Mutations in a minibinder against the leucine-responsive regulatory protein

The target is the leucine-responsive regulatory protein, with this sequence: MPHSSLDKIDLEILRILHLKGRISMVELAKQVHLTTSPCSDRVKRLEKEGYIKGYHAELCPERLGLDVQVFIHIRLDQTSFSIFEKFAKAVELMPEIEECYSLSGDFDTMIKVRVKDMKAYQDFMSTKLGTLPGVIQTRSEVVIEEHKSGFGVNPDLITML

The starting design is a minibinder of 73 residues: MEEIILQPNPNSRATVIYWPDPDDPDAPKRGRSSLTIEKDFSDGDREPPDFSKYIELVYDDDLGKLVVELKEN

Predicted complex (target, then binder):
């Protein structure tokens, strides 16, 4: 069942904003067949209720010279919970790490890292990740090509419910 | 398919795999390459080899992908 507080207009607003976060309120209202005031009220409600968490520019890493993306699977020493907490806190301070997940597979953790080149990868591993207590083993897989990339949850999944 | 293994010490290994494009085998950039790096920290040897001496990652704008290149010594 779709969320009972979202109607069809709300879902269309979310879909449009997902693709055009800088769209003017006048143009958004036009596209969802509302006048500006009721459209603005809906957007504000969607923000207040947490359906819209924020607005961001989608940056092109390649044009910024950040060509290398690596998935790093990490096995942590599980002898104490404090190792996991120390690792998670350290990850928050490392700008090279875009995402960090706890996994249910053979490795405990996966991080997604963005760097400029192979030398920067080695520097990150040797001076940052490799210095963390509890890292027993890593397996790094370099991303060769992105076939599909998206930002966040696609609202089309919600309308398919 | 060609697999190349670089293992400068017992605790670190890089694996490079090339798949040539069967429609254009003489154009290696048209094929696919991959790189996996494994590091074992468990015996206390934490100094990693510098794989950047052996491997270069080059983004090809025309192909829209990263190409794994081996450096010559």
């Amino acid at each position: 069942m779709p969320h009972s507080s979202l109607d069809k207009i709300d879902l269309e607003i979310l879909r449009i904003l997902h693709l055009k976060g800088r769209i003017s309120m006048v143009e958004l209202a036009k596209q969802v067949h509302l006048t500006t005031s009721p459209c603005s009220d809906r957007v504000k409600r969607l923000e207040k209720e947490g359906y819209i968490k924020g607005y961001h520019a989608e940056l092109c890493p390649e044009r910024l010279g950040l060509d290398v993306q690596v998935f790093i699977h990490i096995r942590l020493d599980q002898t104490s919970f404090s190792i996991f907490e120390k690792f998670a806190k350290a990850v928050e301070l490392m700008p090279e790490i875009e995402e960090c997940y706890s996994l249910s597979g053979d490795f405990d953790t996966m991080i997604k890292v963005r760097v400029k080149d192979m030398k920067a990868y080695q520097d990150f591993m040797s001076t940052k990740l490799g210095t963390l207590p509890g890292v027993i083993q890593t397996r790094s897989e370099v991303v060769i090509e992105e076939h599909k990339s998206g930002f966040g949850v696609n609202p089309d999944l919600i309308t398919m419910l | 398919m060609e697999e190349i293994i670089l293992q400068p010490n017992p605790n670190s290994r890089a694996t490079v795999i090339y798949w040539p494009d069967p429609d254009d085998p003489d154009a290696p950039k048209r094929g696919r390459s991959s790189l996996t790096i494994e590091k074992d920290f468990s015996d206390g040897d934490r100094e990693p080899p510098d794989f950047s001496k052996y491997i270069e990652l080059v983004y090809d704008d025309d192909l829209g992908k990263l190409v794994v290149e081996l450096k010559e010594n």

The site combines a target strand, running from Ile136 to Val142, with a helical face that includes Met118, Tyr121, Gln122, Met125 and Ser126. The binder lays its third strand along the target strand, and binder residues Leu35, Ile37, Lys39 and Phe41 form backbone hydrogen bonds with target residues Val142, Ser140, Thr138 and Ile136, respectively. The binder loop that follows crosses the helical face, while its fourth and fifth strands meet the target around Asp67, Val68 and Ile144.

Nothing here has been measured in a lab: every structure and every outcome is a computed prediction. Each candidate is made by mutating the incumbent, the best binder so far, and is compared with it.

The first candidate combines L35K, I37L, E38R and I55V, and it underperforms badly in silico. No reliable bound structure emerges, so only the old contacts can guide an explanation. Binder Leu35 and Ile37 rest against the target's Val142 and Tyr121, Glu38 lies against its Arg139, and Ile55 grazes its Met118. Lysine would bring a charge into a hydrophobic contact, and arginine at 38 would put like charges side by side. Either could hurt, but the effects cannot be separated.

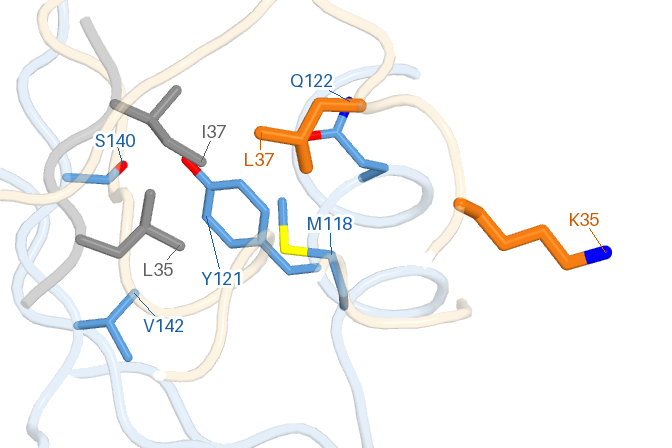
I37L and L35K laid onto the earlier design's pose near target Met118, Tyr121 and Val142, with old side chains in gray, new ones in orange and target residues in blue. Dashes in these pictures mark polar contacts in a single prediction; only those that persist from model to model count as bonds in the text.

P48A leaves predicted binding about where it was. In the binder's loop, Pro48 sits against the target's Ser126, which the smaller alanine only brushes. Elsewhere, binder Leu35 picks up a contact with target Met118. The rigid proline ring appears dispensable, though alanine offers little in its place. The starting design remains the incumbent.

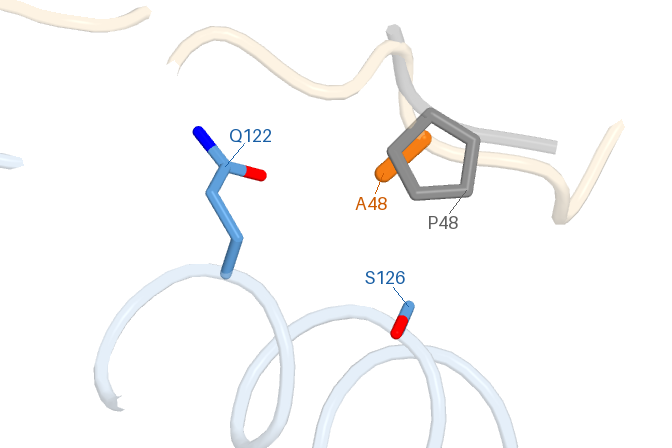
P48A beside the target's Gln122 and Ser126.

P48V is predicted to boost binding. Valine keeps the contact with target Ser126 and also reaches Met125, while binder Leu35 meets target Met118 and binder Arg46 gains a hydrogen bond to the backbone of target Leu132. The Leu35 contact also appears with alanine, to no benefit, so the likelier explanation is that a branched hydrophobic side chain seats the loop better against the helix. This candidate becomes the incumbent.

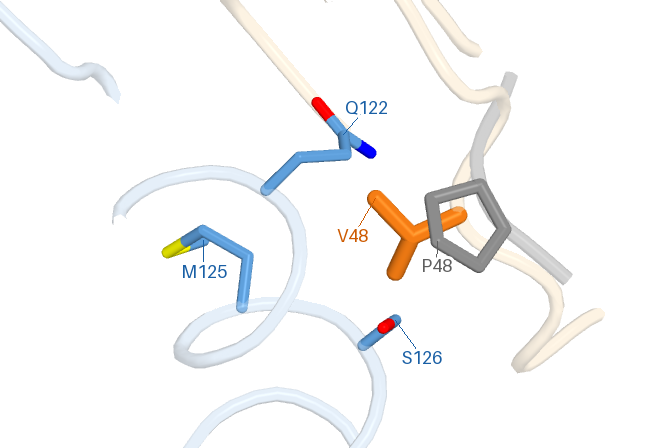
P48V with target residues Gln122, Met125 and Ser126.

With S33T, the prediction is essentially unchanged. Position 33 lies on the binder's third strand, and serine and threonine both just skim the target's Ile144. Threonine generally suits strands, but its extra methyl group finds no new partner. Binder Leu35 loses its contact with target Met118, and binder Leu57 its contact with target Val142, at no evident cost. The mutation is not kept.

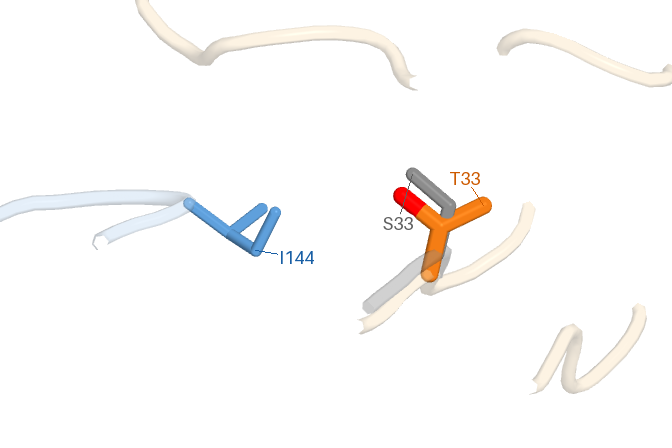
S33T next to the target's Ile144.

T36I performs much like the incumbent in silico and is also set aside. Both threonine and isoleucine lie against the target's Arg139, whose long side chain offers some nonpolar surface. Both are also beta-branched, which may be why they serve equally well in this strand. Binder Val48 slips away from target Met125, suggesting that this contact alone does not account for the advantage of valine.

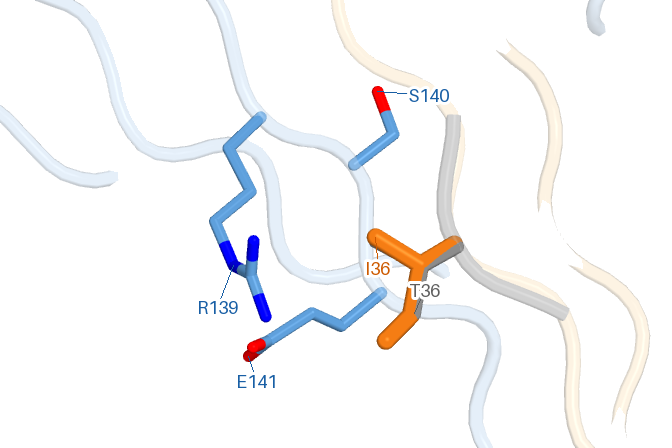
T36I alongside target Arg139, Ser140 and Glu141.

D62E makes no appreciable difference to predicted binding. This binder loop position has no consistent contact with the target as either aspartate or glutamate, and the charge stays the same. The contact between binder Val48 and target Met125 again drops out without a penalty. The incumbent stands.

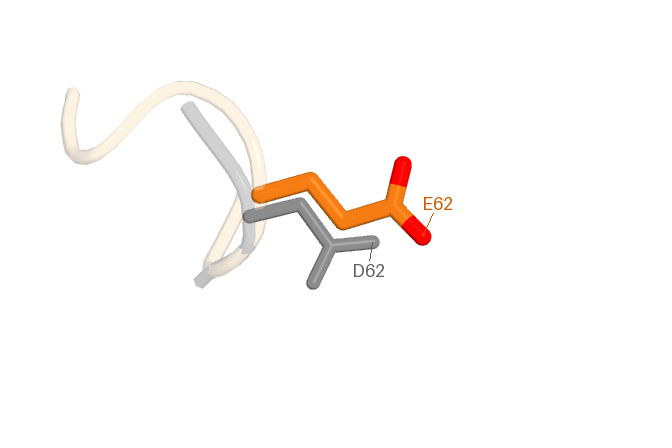
D62E, with no target residue close enough to be drawn.

A candidate carrying L35V, K39N, F51N and L66M is predicted to bind far more weakly, and its position on the target is uncertain. In the incumbent, binder Leu35 touches the target's Met118 and Val142, and binder Leu66 touches its Val68 and Ile144. Lys39 pairs with target Thr138 through the backbone, and the backbone of Phe51 hydrogen bonds to target Gln122. Valine shortens the reach at 35, asparagine is a poor strand former at 39, and losing the ring at 51 might loosen the loop. Any of these could contribute, as could the more flexible methionine at 66.

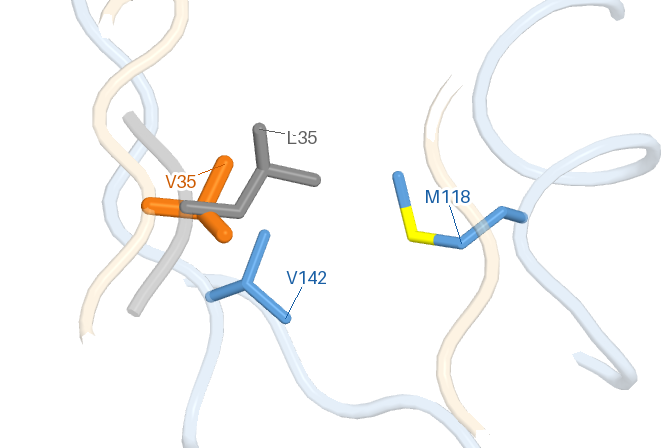
L35V near the target's Met118 and Val142.

D50N is neutral in silico, so the incumbent is retained. Binder Asp50 forms a salt bridge with target Lys119 in the starting design, but in the incumbent it simply leans on target Gln122. Asparagine has nearly the same shape and does likewise. The negative charge seems to add little in this arrangement of the loop.

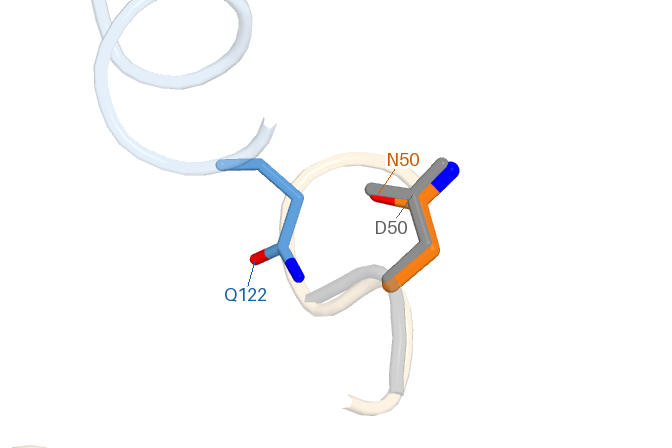
D50N beside the target's Gln122.

Together, L35A, R46E, I55L and L66I are predicted to diminish binding sharply. The complex cannot be modelled with confidence. Alanine removes most of the binder side chain that meets target Met118 and Val142. Binder Arg46 donates hydrogen bonds to the target backbone at Gly130, Leu132 and Val135, and a glutamate side chain cannot do the same for those carbonyl oxygens. The other mutations reshape hydrophobic side chains near target Met118, Val68 and Ile144. The losses at 35 and 46 are plausible causes, though neither is tested alone.

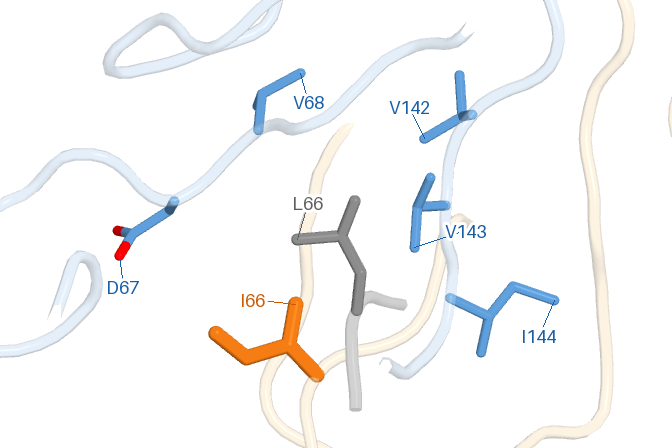
L66I among target residues Asp67, Val68, Val142 and Ile144.

The combination of S33T, T36I, D45N and Y59K outperforms the incumbent in silico, and all four mutations are carried forward. Binder Tyr59 lies against the target's Glu62 and Asp67, an acidic patch, and the lysine that replaces it forms a salt bridge with Glu62. Binder Thr33 still skims target Ile144, Ile36 still rests on target Arg139, and position 45 stays out of regular contact. Binder Phe41 loses touch with target Gly130. Since S33T and T36I are each neutral alone, the new charge pairing is an attractive explanation, but D45N or a joint effect cannot be excluded.

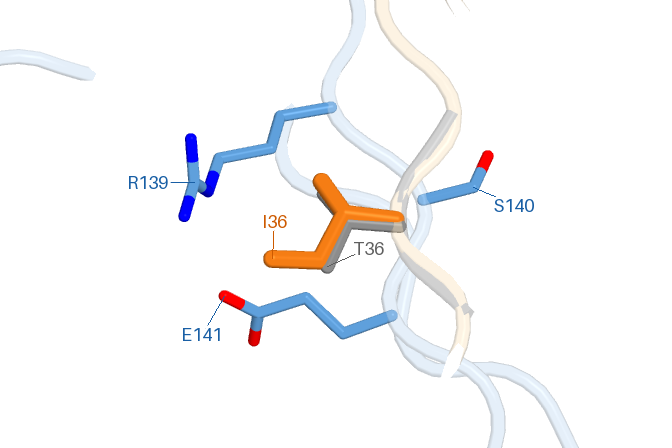
T36I, shown with the target's Arg139, Ser140 and Glu141.

I37Y, S42T, D50N and F51E together underperform by a wide margin in silico, leaving no dependable binding arrangement to inspect. Binder Ile37 fits against the target's Tyr121 in the middle of the paired strand, where a tyrosine may be too bulky. Glutamate at 51 trades an aromatic ring for a charge at a position whose backbone bonds to target Gln122. These look more disruptive than S42T, at a residue that only grazes target Ile136, or D50N, which is neutral in an earlier incumbent. The cause remains unresolved.

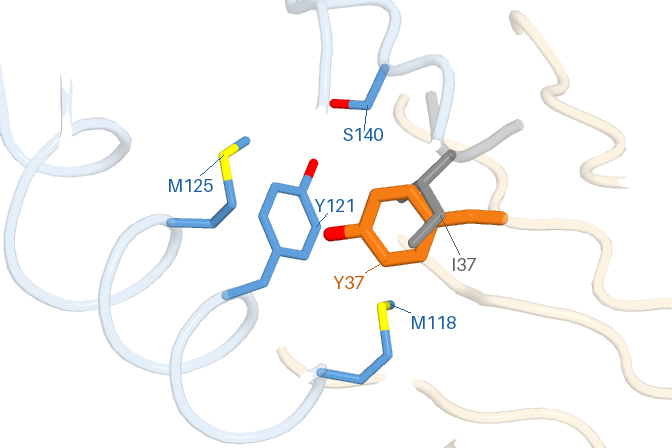
I37Y near target Met118, Tyr121, Met125 and Ser140.

L66Y is predicted to bind more weakly and is dropped. On the binder's fifth strand, Leu66 nestles against the target's Val68 and Ile144. Tyrosine keeps the Ile144 contact and backbone pairing, but gives up Val68 and hydrogen bonds to both the side chain and backbone of target Asp67. Binder Asp50 regains its salt bridge with target Lys119, and binder Phe41 returns to target Gly130. However, binder Ile55 and Leu57 leave target Met118, and the Phe51 backbone loses its bond to target Gln122. The larger ring probably shifts the binder, costing more in hydrophobic fit than the new polar contacts repay.

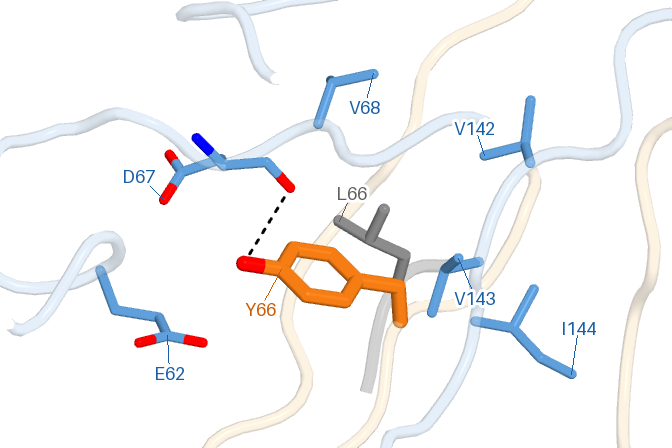
L66Y with target residues Asp67, Val68 and Ile144.

D40P is predicted to diminish binding greatly. Locally little changes, as aspartate and proline both make only glancing contact with the target's Ile136 and Gln137. Farther along the binder, Pro49 and Phe51 lose their backbone hydrogen bonds to target Gln122, and Asp50 loses its contact there too. Proline has no backbone NH and restricts the chain's angles, so it may distort the end of the strand and displace the following loop. A residue can evidently matter even when it hardly meets the target.

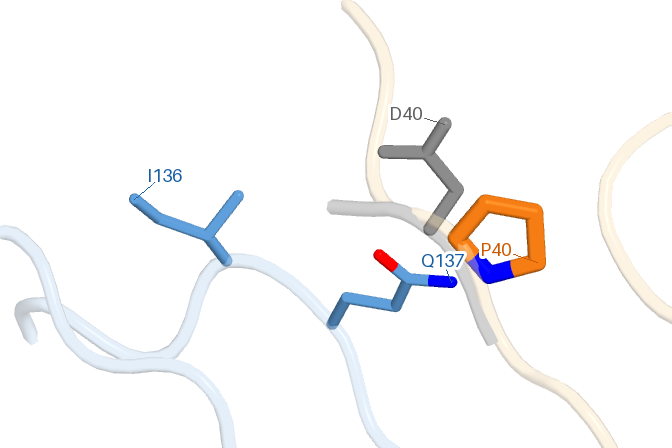
D40P next to the target's Ile136 and Gln137.

K39Y is predicted to bind more tightly and becomes the new incumbent. Binder Lys39 contributes only its backbone pairing with target Thr138. Tyrosine preserves that pairing, sets its ring against target Met125 and hydrogen bonds to target Gln122, so one residue now engages both strand and helix. This match to a partly hydrophobic, partly polar surface probably explains the gain. Binder Asp40 and Phe41 also settle against target Gln137 and Gly130, respectively. The salt bridge from binder Lys59 to target Glu62 disappears, so it does not seem essential.

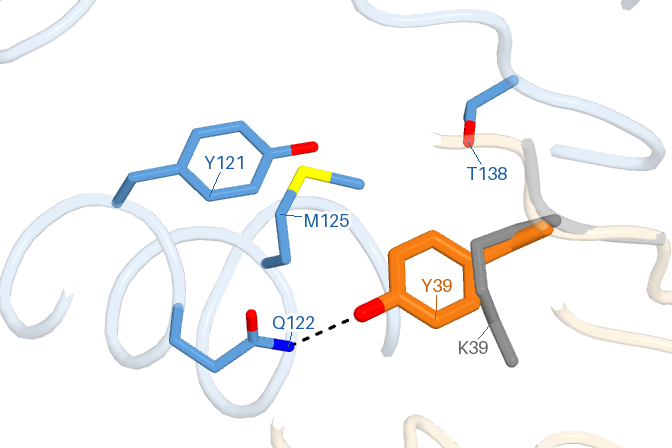
K39Y among target Tyr121, Gln122, Met125 and Thr138.

The candidate with I36T, Y39F, V48F and Y54L falls far behind the incumbent in silico. Phenylalanine at 39 keeps the contact with target Met125 but lacks the hydroxyl that bonds to target Gln122. Phenylalanine at 48 touches target Met125 and Ser126 as valine does, threonine at 36 stays on target Arg139, and position 54 has no lasting target contact. Also lost are the salt bridge from binder Glu38 to target Arg139, the bond from binder Arg46 to target Leu132, and the contact of binder Asp50 with target Gln122. The missing hydroxyl and crowding by two rings around Met125 are both possible causes, and Y54L might affect the binder's own fold.

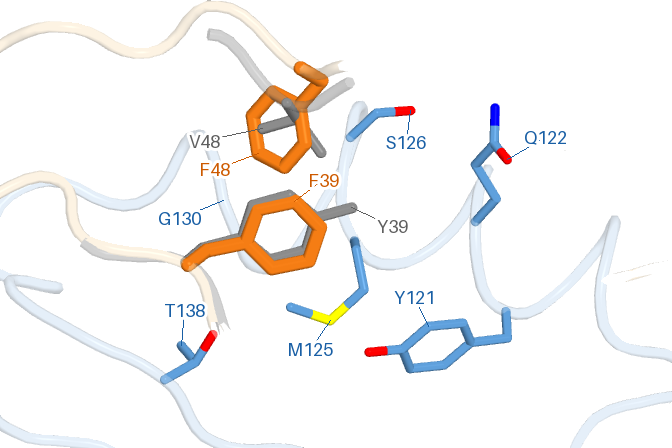
Y39F and V48F near the target's Gln122, Met125 and Ser126.

Y39V is predicted to diminish binding, so tyrosine stays. Valine maintains the backbone pairing with target Thr138 but reaches neither Met125 nor Gln122. Because valine is a good strand former, the result suggests that tyrosine's advantage comes from its side chain's contacts with the target helix, which lysine also fails to make.

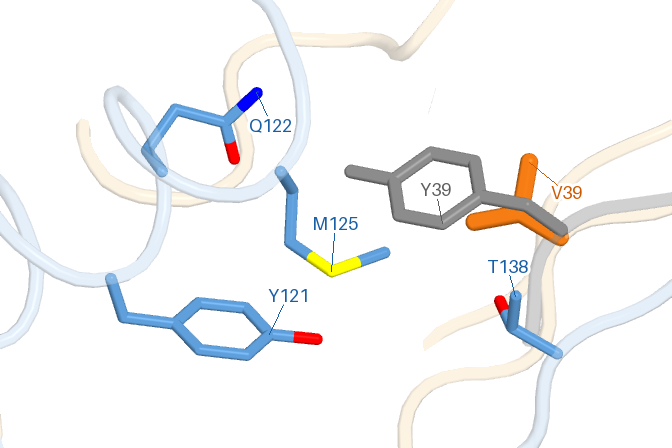
Y39V with target residues Gln122, Met125 and Thr138.

I36T on its own has no clear effect on predicted binding, and the incumbent keeps Ile36. Threonine lies against target Arg139 as isoleucine does, although the salt bridge between that arginine and binder Glu38 is lost. Neither this mutation nor that lost bridge is therefore likely, by itself, to explain the steep drop seen alongside Y39F, V48F and Y54L.

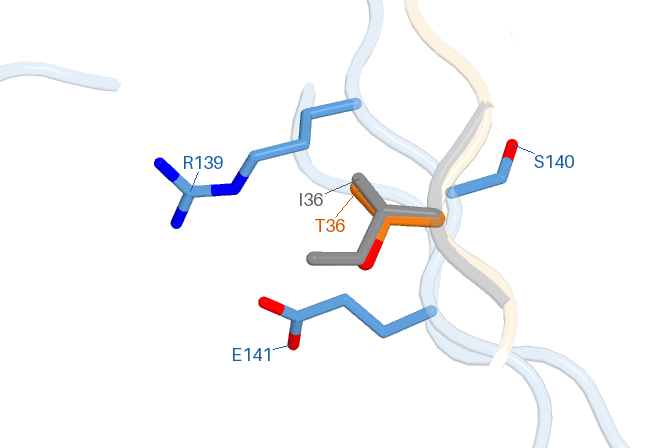
I36T beside target Arg139, Ser140 and Glu141.

I36Q comes out level with the incumbent in silico and is not adopted. Glutamine also rests on target Arg139, and binder Glu38 again loses its salt bridge without apparent harm. With a polar, unbranched residue doing as well as threonine or isoleucine, position 36 seems to need neither hydrophobicity nor branching.

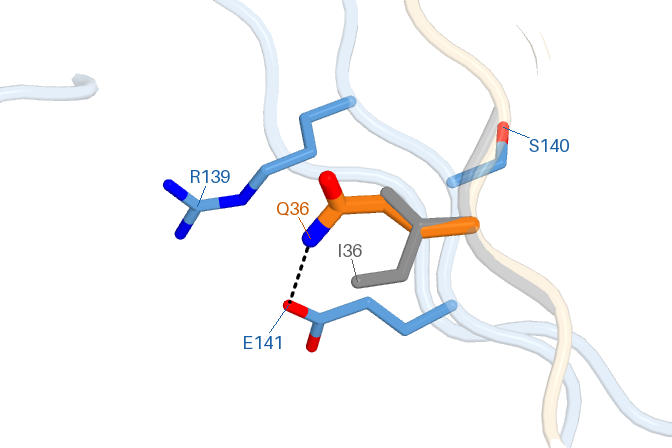
I36Q beside the target's Arg139, Ser140 and Glu141.

The best design overall is the incumbent established by K39Y, which carries S33T, T36I, K39Y, D45N, P48V and Y59K relative to the start. It far outperforms the starting design in silico, and its interface is predicted with confidence. Its sequence is: MEEIILQPNPNSRATVIYWPDPDDPDAPKRGRTSLIIEYDFSDGNREVPDFSKYIELVKDDDLGKLVVELKEN

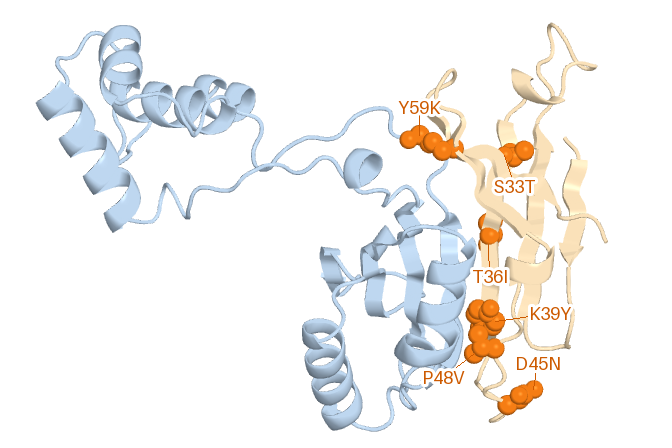
The whole final complex, with the target in pale blue, the binder in pale orange and the side chains that differ from the start as orange spheres.

For this target, the predictions favor a binder strand that pairs through positions 35, 37, 39 and 41 with the target strand from Ile136 to Val142, while side chains cover the neighboring helix. The clearest preferences are tyrosine at binder position 39, reaching target Met125 and Gln122, and a compact branched residue such as valine at 48, near target Met125 and Ser126. Leucine is favored over tyrosine at 66, beside target Ile144. The best design also retains hydrophobic Leu35, Ile37, Phe41, Ile55 and Leu57, along with Arg46 bonded to the target backbone and a loop backbone at 49 and 51 bonded to target Gln122. The individual importance of those residues is less certain, because they are either never mutated or changed only in groups, and the same caution applies to Lys59.

Binder positions 33, 36, 50 and 62 tolerate the substitutions tried singly, and several salt bridges come and go at little predicted cost. The predictions argue against proline at 40, a side chain at 39 that cannot engage the helix, a bulky ring at 66, and changing several residues at once when they include the hydrophobic contacts at 35 or 37.